# A minibinder for 50S ribosomal protein L7

Our target was 50S ribosomal protein L7 from an Acholeplasmataceae bacterium.

Target sequence: MNRSKVLGYLGLARRANRLIAGSDAALWALSQGKARLVFIASDAARNTVNKFANKCHASNVPMINEYSSEELSKAIGKTLCKVLTVTDRGFSQAILGQLNGGIK

Starting binder: SKETAEKLLEALRNGDKDAFDYYAPQLFNNFIYPGIYSKEELKNDPEKREDAREMFGVALRVLLDDGSKESLEKAASIVEELIASN

Predicted complex (target, then binder):
């Protein structure tokens, strides 16, 4: 299980100023071509998940929906985070490698 | 060692990739990285120690490859916190 590694990379991405939090920030990053990987909390409302699924698909940005708001918030040292956006290709590639074991 | 840590910090602040590649393995092989896992988890799990080492290495490499003053300062800050924790 690579769950702890993924969450660890999110914390480091935040420390490195390569992660932004919040729905409005994510929409901005997607619109600017700066989003590399988006996390939507597994306990987010369905319409929020669908909105970001559509936006991420349109921007060809992967979306991960497997982590609860509690897990995401703890990983970055904040509260009530439901949307996180990774803005760096190196971090996003490292994270995706942990989720898929290499493919997808 | 203290000298290795000082050289690594100098490498990060100068964006010196060759010096980073030379000094980082010497320092990271001996450090426990509590920022991702608790010290208790790291003490009892060699696989988590290796995972933490890998993740810090990736983070520092990303920042070093970026090379901006802001990124290099962030990399140095991460290393300074790691040193202070050990």
């Amino acid at each position: 299980m690579n769950r702890s590694k993924v969450l660890g990379y999110l914390g480091l991405a935040r420390r490195a100023n390569r992660l932004i939090a919040g729905s409005d920030a994510a929409l901005w990053a997607l619109s600017q071509g700066k989003a590399r990987l988006v996390f939507i909390a597994s306990d987010a409302a369905r319409n929020t998940v669908n909105k970001f699924a559509n936006k991420c698909h349109a921007s060809n940005v992967p979306m991960i929906n497997e982590y609860s708001s509690e897990e995401l918030s703890k990983a970055i040292g904040k509260t009530l985070c439901k949307v996180l956006t990774v803005t760096d290709r190196g971090f996003s590639q490292a994270i995706l490698g942990q989720l898929n074991g290499g493919i997808k | 060692s203290k000298e290795t840590a000082e050289k690594l910090l100098e490498a990060l602040r100068n964006g010196d990739k060759d010096a980073f590649d030379y000094y980082a393995p010497q320092l990271f092989n001996n450090f426990i990285y509590p920022g991702i896992y608790s010290k208790e988890e790291l003490k009892n799990d060699p696989e988590k120690r290796e995972d933490a080492r890998e993740m810090f290495g990736v983070a520092l490499r990303v920042l070093l490859d970026d090379g901006s003053k802001e990124s290099l300062e962030k990399a140095a800050s991460i290393v300074e916190e790691l040193i202070a924790s050990n």

Nobody measured binding here; every structure and outcome was a computed prediction.

## Helix 4 and its neighbors

We began with M55K, in binder helix 4, where methionine lay against target K5, G8 and Y9. The variant's complex was predicted to be far less tight than that of the starting design, our initial reference. No reliable pose emerged, but a positive charge probably suited neither this nonpolar contact nor the nearby target K5.

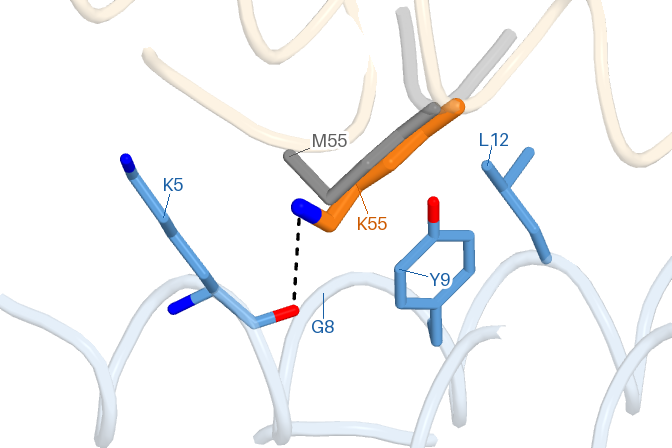
Binder substitution M55K, with the old side chain in gray, the new one in orange, and target K5, G8, Y9 and L12 in blue. Each close-up shows one of several predicted models, with close polar atoms joined by dashes; only those that persist from model to model count as bonds in the text.

Next came V58I with K74V. Binder V58 touched target Y9, while K74, in helix 5, met target A16 and N17. With both in place, the modelled target was engaged about as well as by the reference, which stayed. Isoleucine kept its contact, V74 only grazed the target, and binder E70 lost a hydrogen bond to target N17. The effects may have been small or offsetting.

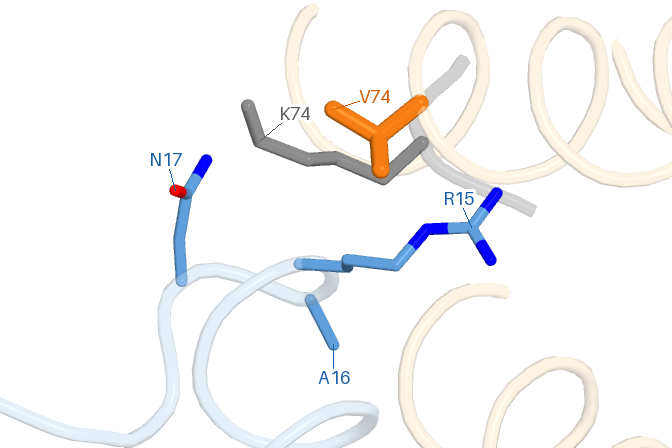
Binder K74V beside target R15, A16 and N17.

D51F replaced a helix 4 aspartate that rested against target K5 and formed a salt bridge with it. Once it was in the sequence, predicted affinity was lower. The ring reached target K5 and Y9, but the bridge vanished and binder loop residues I36 and Y37 lost contacts. New packing apparently could not repay those losses.

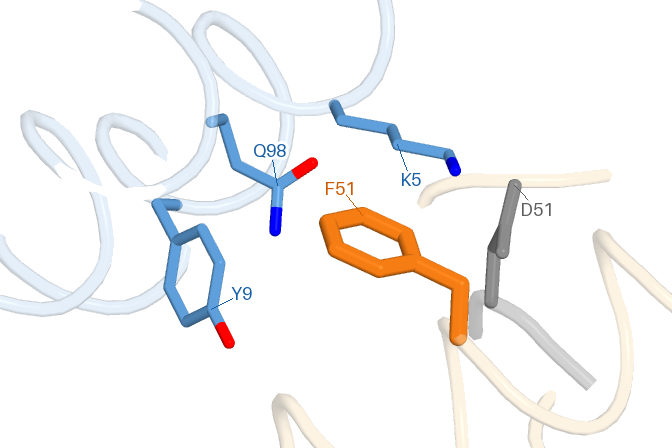
Binder D51F with target K5, Y9 and Q98.

E54F changed helix 4's other salt-bridge partner for target K5. This complex was computed to hold about as tightly as the reference, so glutamate stayed. The ring merely brushed target Y9, suggesting that this bridge mattered less than the one from binder D51.

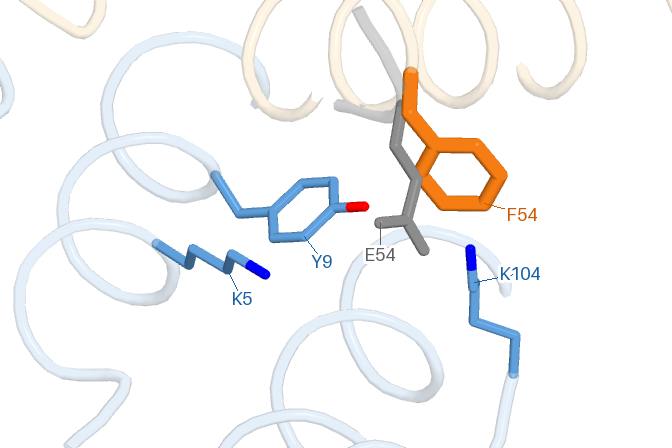
Binder E54F with target K5, Y9 and K104.

## Around target F91 and R18

Farther along helix 4, V62I altered a valine that sat on target G90 and F91. With it in place, the target was predicted to be better engaged, and this variant became the reference. Isoleucine touched the same residues, perhaps filling the space more fully with its extra carbon. Binder E70 also traded its hydrogen bond to target N17 for a salt bridge with target R18.

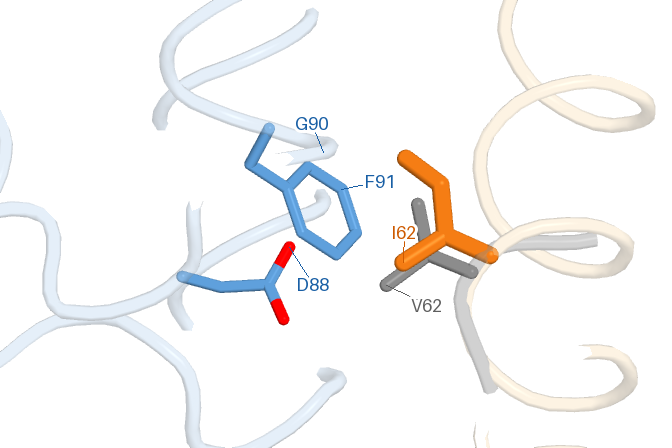
Binder V62I near target D88, G90 and F91.

K74F changed the helix 5 lysine, which now touched only target A16. Once phenylalanine was there, expected affinity fell. The ring contacted target A16 and N17, but binder E70 lost its salt bridge. A bulky ring may have disturbed that neighboring pair.

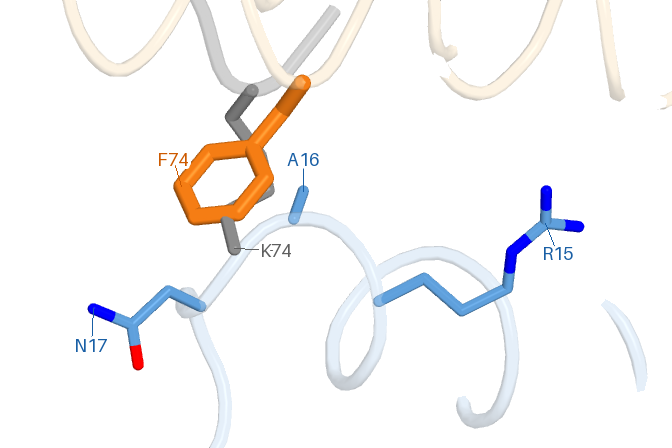
Binder K74F beside target R15, A16 and N17.

A59G and E81Q arrived together. Binder A59, in helix 4, nestled against target L12 and F91, and E81, in helix 5, formed a salt bridge with target R15. The predicted complex was less tight than the reference. Glycine scarcely reached target F91, and glutamine offered a hydrogen bond in place of the bridge. Lost packing, a more flexible helix or the missing charge could each have contributed.

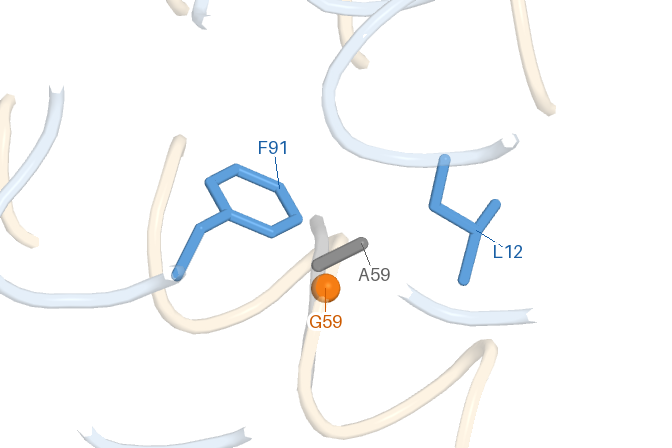
Binder A59G facing target L12 and F91.

Another pair was Y37I and E70L. Binder loop residue Y37 leaned on target S4, while binder E70 paired with target R18. With these in place, the modelled target was engaged worse than by the reference. Neither new side chain kept a steady contact, so either loss might have been responsible.

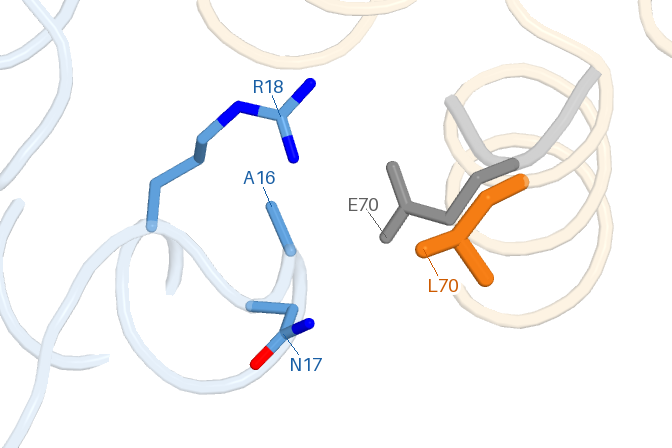
Binder E70L near target A16, N17 and R18.

Then came Y37F with I62V, at the positions touching target S4 and target G90 and F91, respectively. Once both were in the sequence, computed affinity was lower. Both kept their partners, but binder E70 again lost its bridge. Undoing the earlier isoleucine gain was a likely contributor; the effect of removing tyrosine's hydroxyl could not be separated.

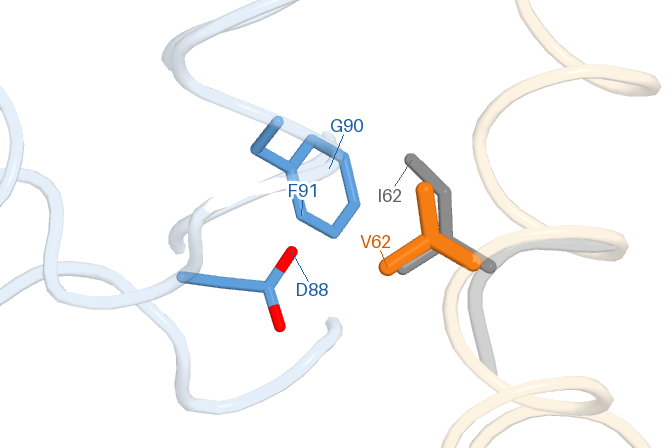
Binder I62V near target D88, G90 and F91.

## Along the target helix from S4 to A16

P34Q and I36P both lay in the binder loop. P34 had no lasting target contact, whereas I36 touched target G8 and L12. This complex was predicted to hold more tightly, and both substitutions entered the reference. Q34 still made no steady contact, while P36 settled against target S4 and G8. Binder Y33 now touched target L12 and hydrogen-bonded to the backbone of target G8. Moving the proline plausibly reshaped the loop, though neither substitution was tested alone.

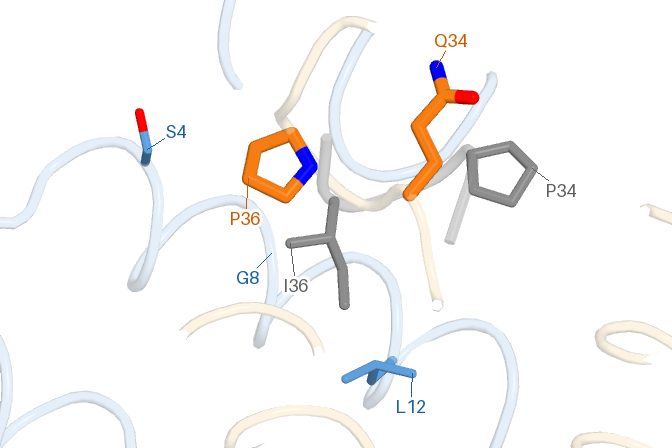
Binder I36P and P34Q with target S4, G8 and L12.

Y33D replaced that tyrosine, the partner of target G8 and L12. With aspartate in place, predicted engagement was far worse than with the reference. D33 held no steady contact, and binder S77 and E81 lost a hydrogen bond and packing, respectively, with target R15. A short, charged side chain presumably could neither reach the backbone nor cover the leucine.

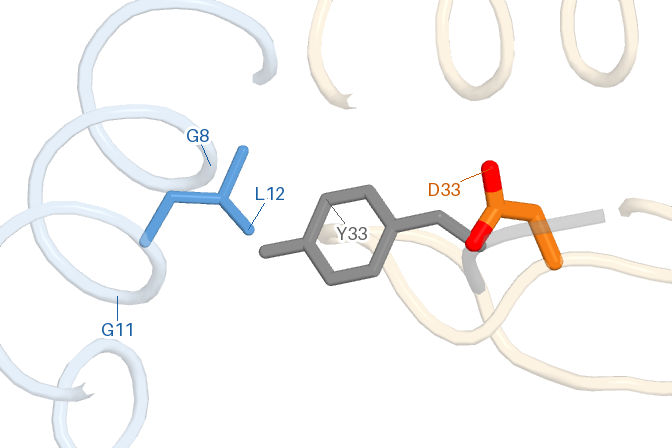
Binder Y33D with target G8, G11 and L12.

I78L changed a helix 5 residue lying against target R15 and A16. Once leucine was in, expected affinity was essentially unchanged, and the reference kept isoleucine. Leucine retained only the target R15 contact, and binder Y33 and S77 lost their hydrogen bonds. The contacts did not explain why this cost so little.

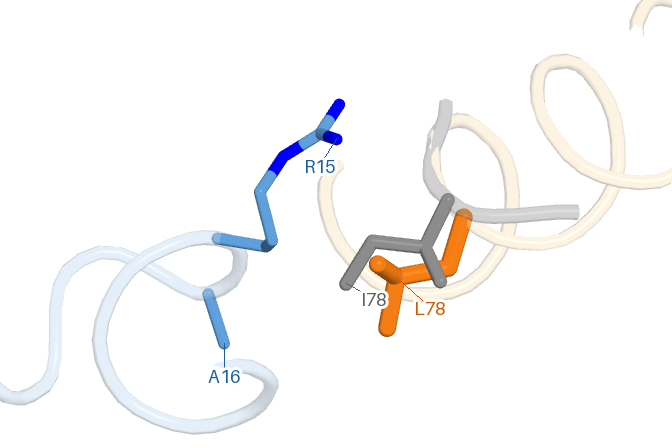
Binder I78L beside target R15 and A16.

In helix 4, F56M replaced a ring resting on target L12. The modelled complex was tighter, and this variant became the reference. Methionine preserved the contact, and binder Y33 gained packing against target G8. A slimmer, more flexible side chain may have let the tyrosine settle closer.

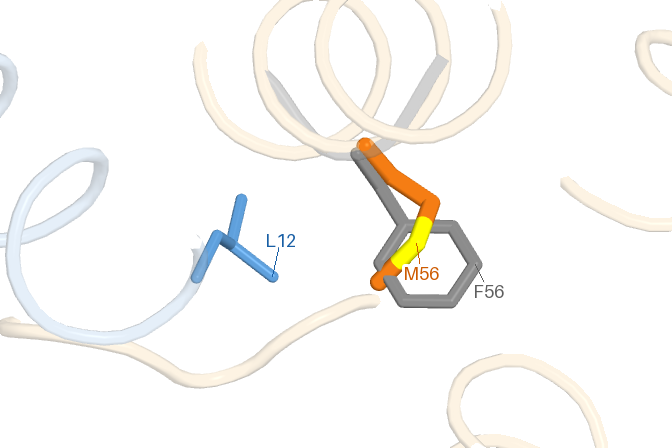
Binder F56M next to target L12.

E54Q revisited the helix 4 glutamate paired with target K5. With glutamine in place, the target was predicted to be engaged about as well as by the reference, which was retained. A hydrogen bond replaced the salt bridge. As with phenylalanine, the charge here seemed dispensable.

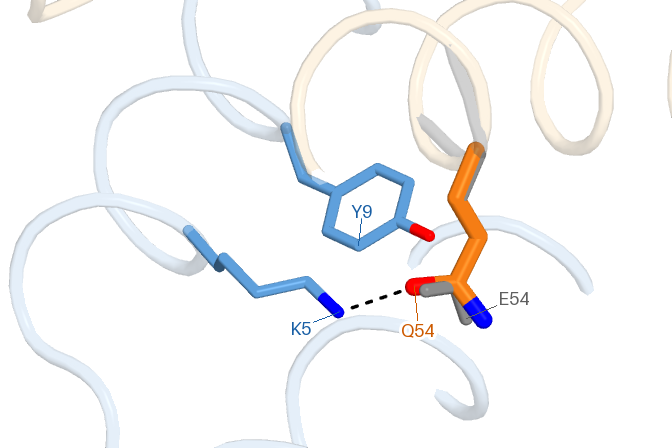
Binder E54Q with target K5 and Y9.

A59Q enlarged the helix 4 alanine tucked against target L12 and F91. Once it was in the sequence, predicted affinity was far lower. There was no trustworthy pose to inspect, but a long polar side chain probably did not fit this snug, hydrophobic spot.

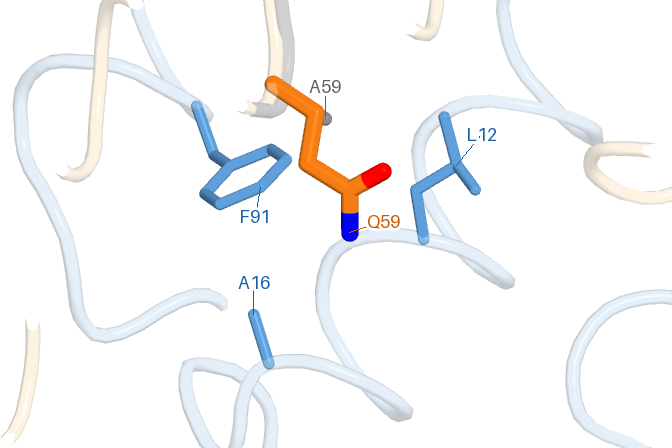
Binder A59Q with target L12, A16 and F91.

Y33L changed the loop tyrosine that covered target G8 and L12 and hydrogen-bonded to the G8 backbone. This complex was computed to be less tight than the reference. Leucine made no stable contact, and binder E54 lost its bridge to target K5. Hydrophobicity alone seemed insufficient: like aspartate, leucine lacked tyrosine's reach and hydroxyl.

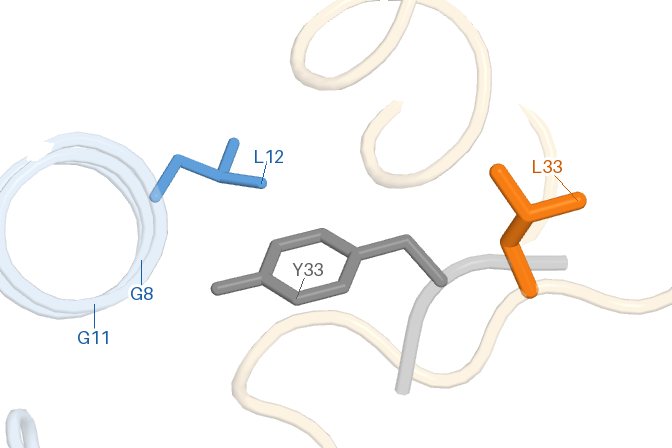
Binder Y33L with target G8, G11 and L12.

## The interface as a whole

The best design carried P34Q, I36P, F56M and V62I. It had a confidently modelled interface and was predicted to bind far better than the start.

Final binder: SKETAEKLLEALRNGDKDAFDYYAPQLFNNFIYQGPYSKEELKNDPEKREDAREMMGVALRILLDDGSKESLEKAASIVEELIASN

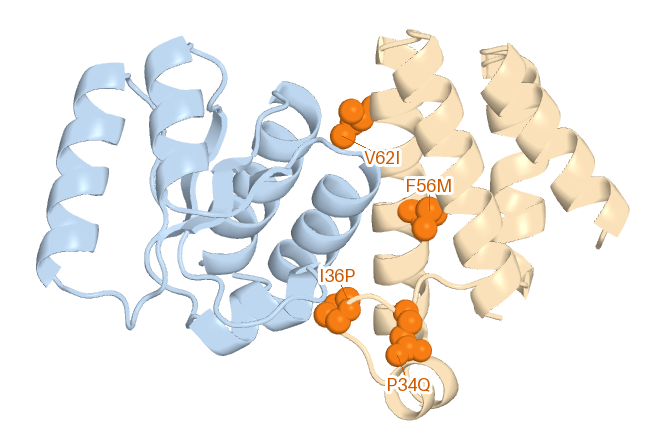
The whole final complex, with the target pale blue, the binder pale orange, and side chains that differ from the start as orange spheres.

So what did this target want? The predictions favored a closely fitted nonpolar face on binder helix 4: methionine at 55 against target K5, G8 and Y9, methionine at 56 on target L12, a small alanine at 59 against target L12 and F91, and isoleucine at 62 over target G90 and F91. In the binder loop, they favored Q34 and P36 together, with a tyrosine at 33 reaching the backbone of target G8.

Around that core, they favored keeping acidic partners for the target's positive charges, most clearly binder D51 for target K5. The evidence for binder E70 with target R18, and binder E81 with target R15, was less direct, because those were only changed in pairs. Binder positions 54 and 78 tolerated what was tried. The predictions argued most strongly against lysine at 55, glutamine at 59 and aspartate at 33, and also against leucine at 33 and phenylalanine at 51 or 74.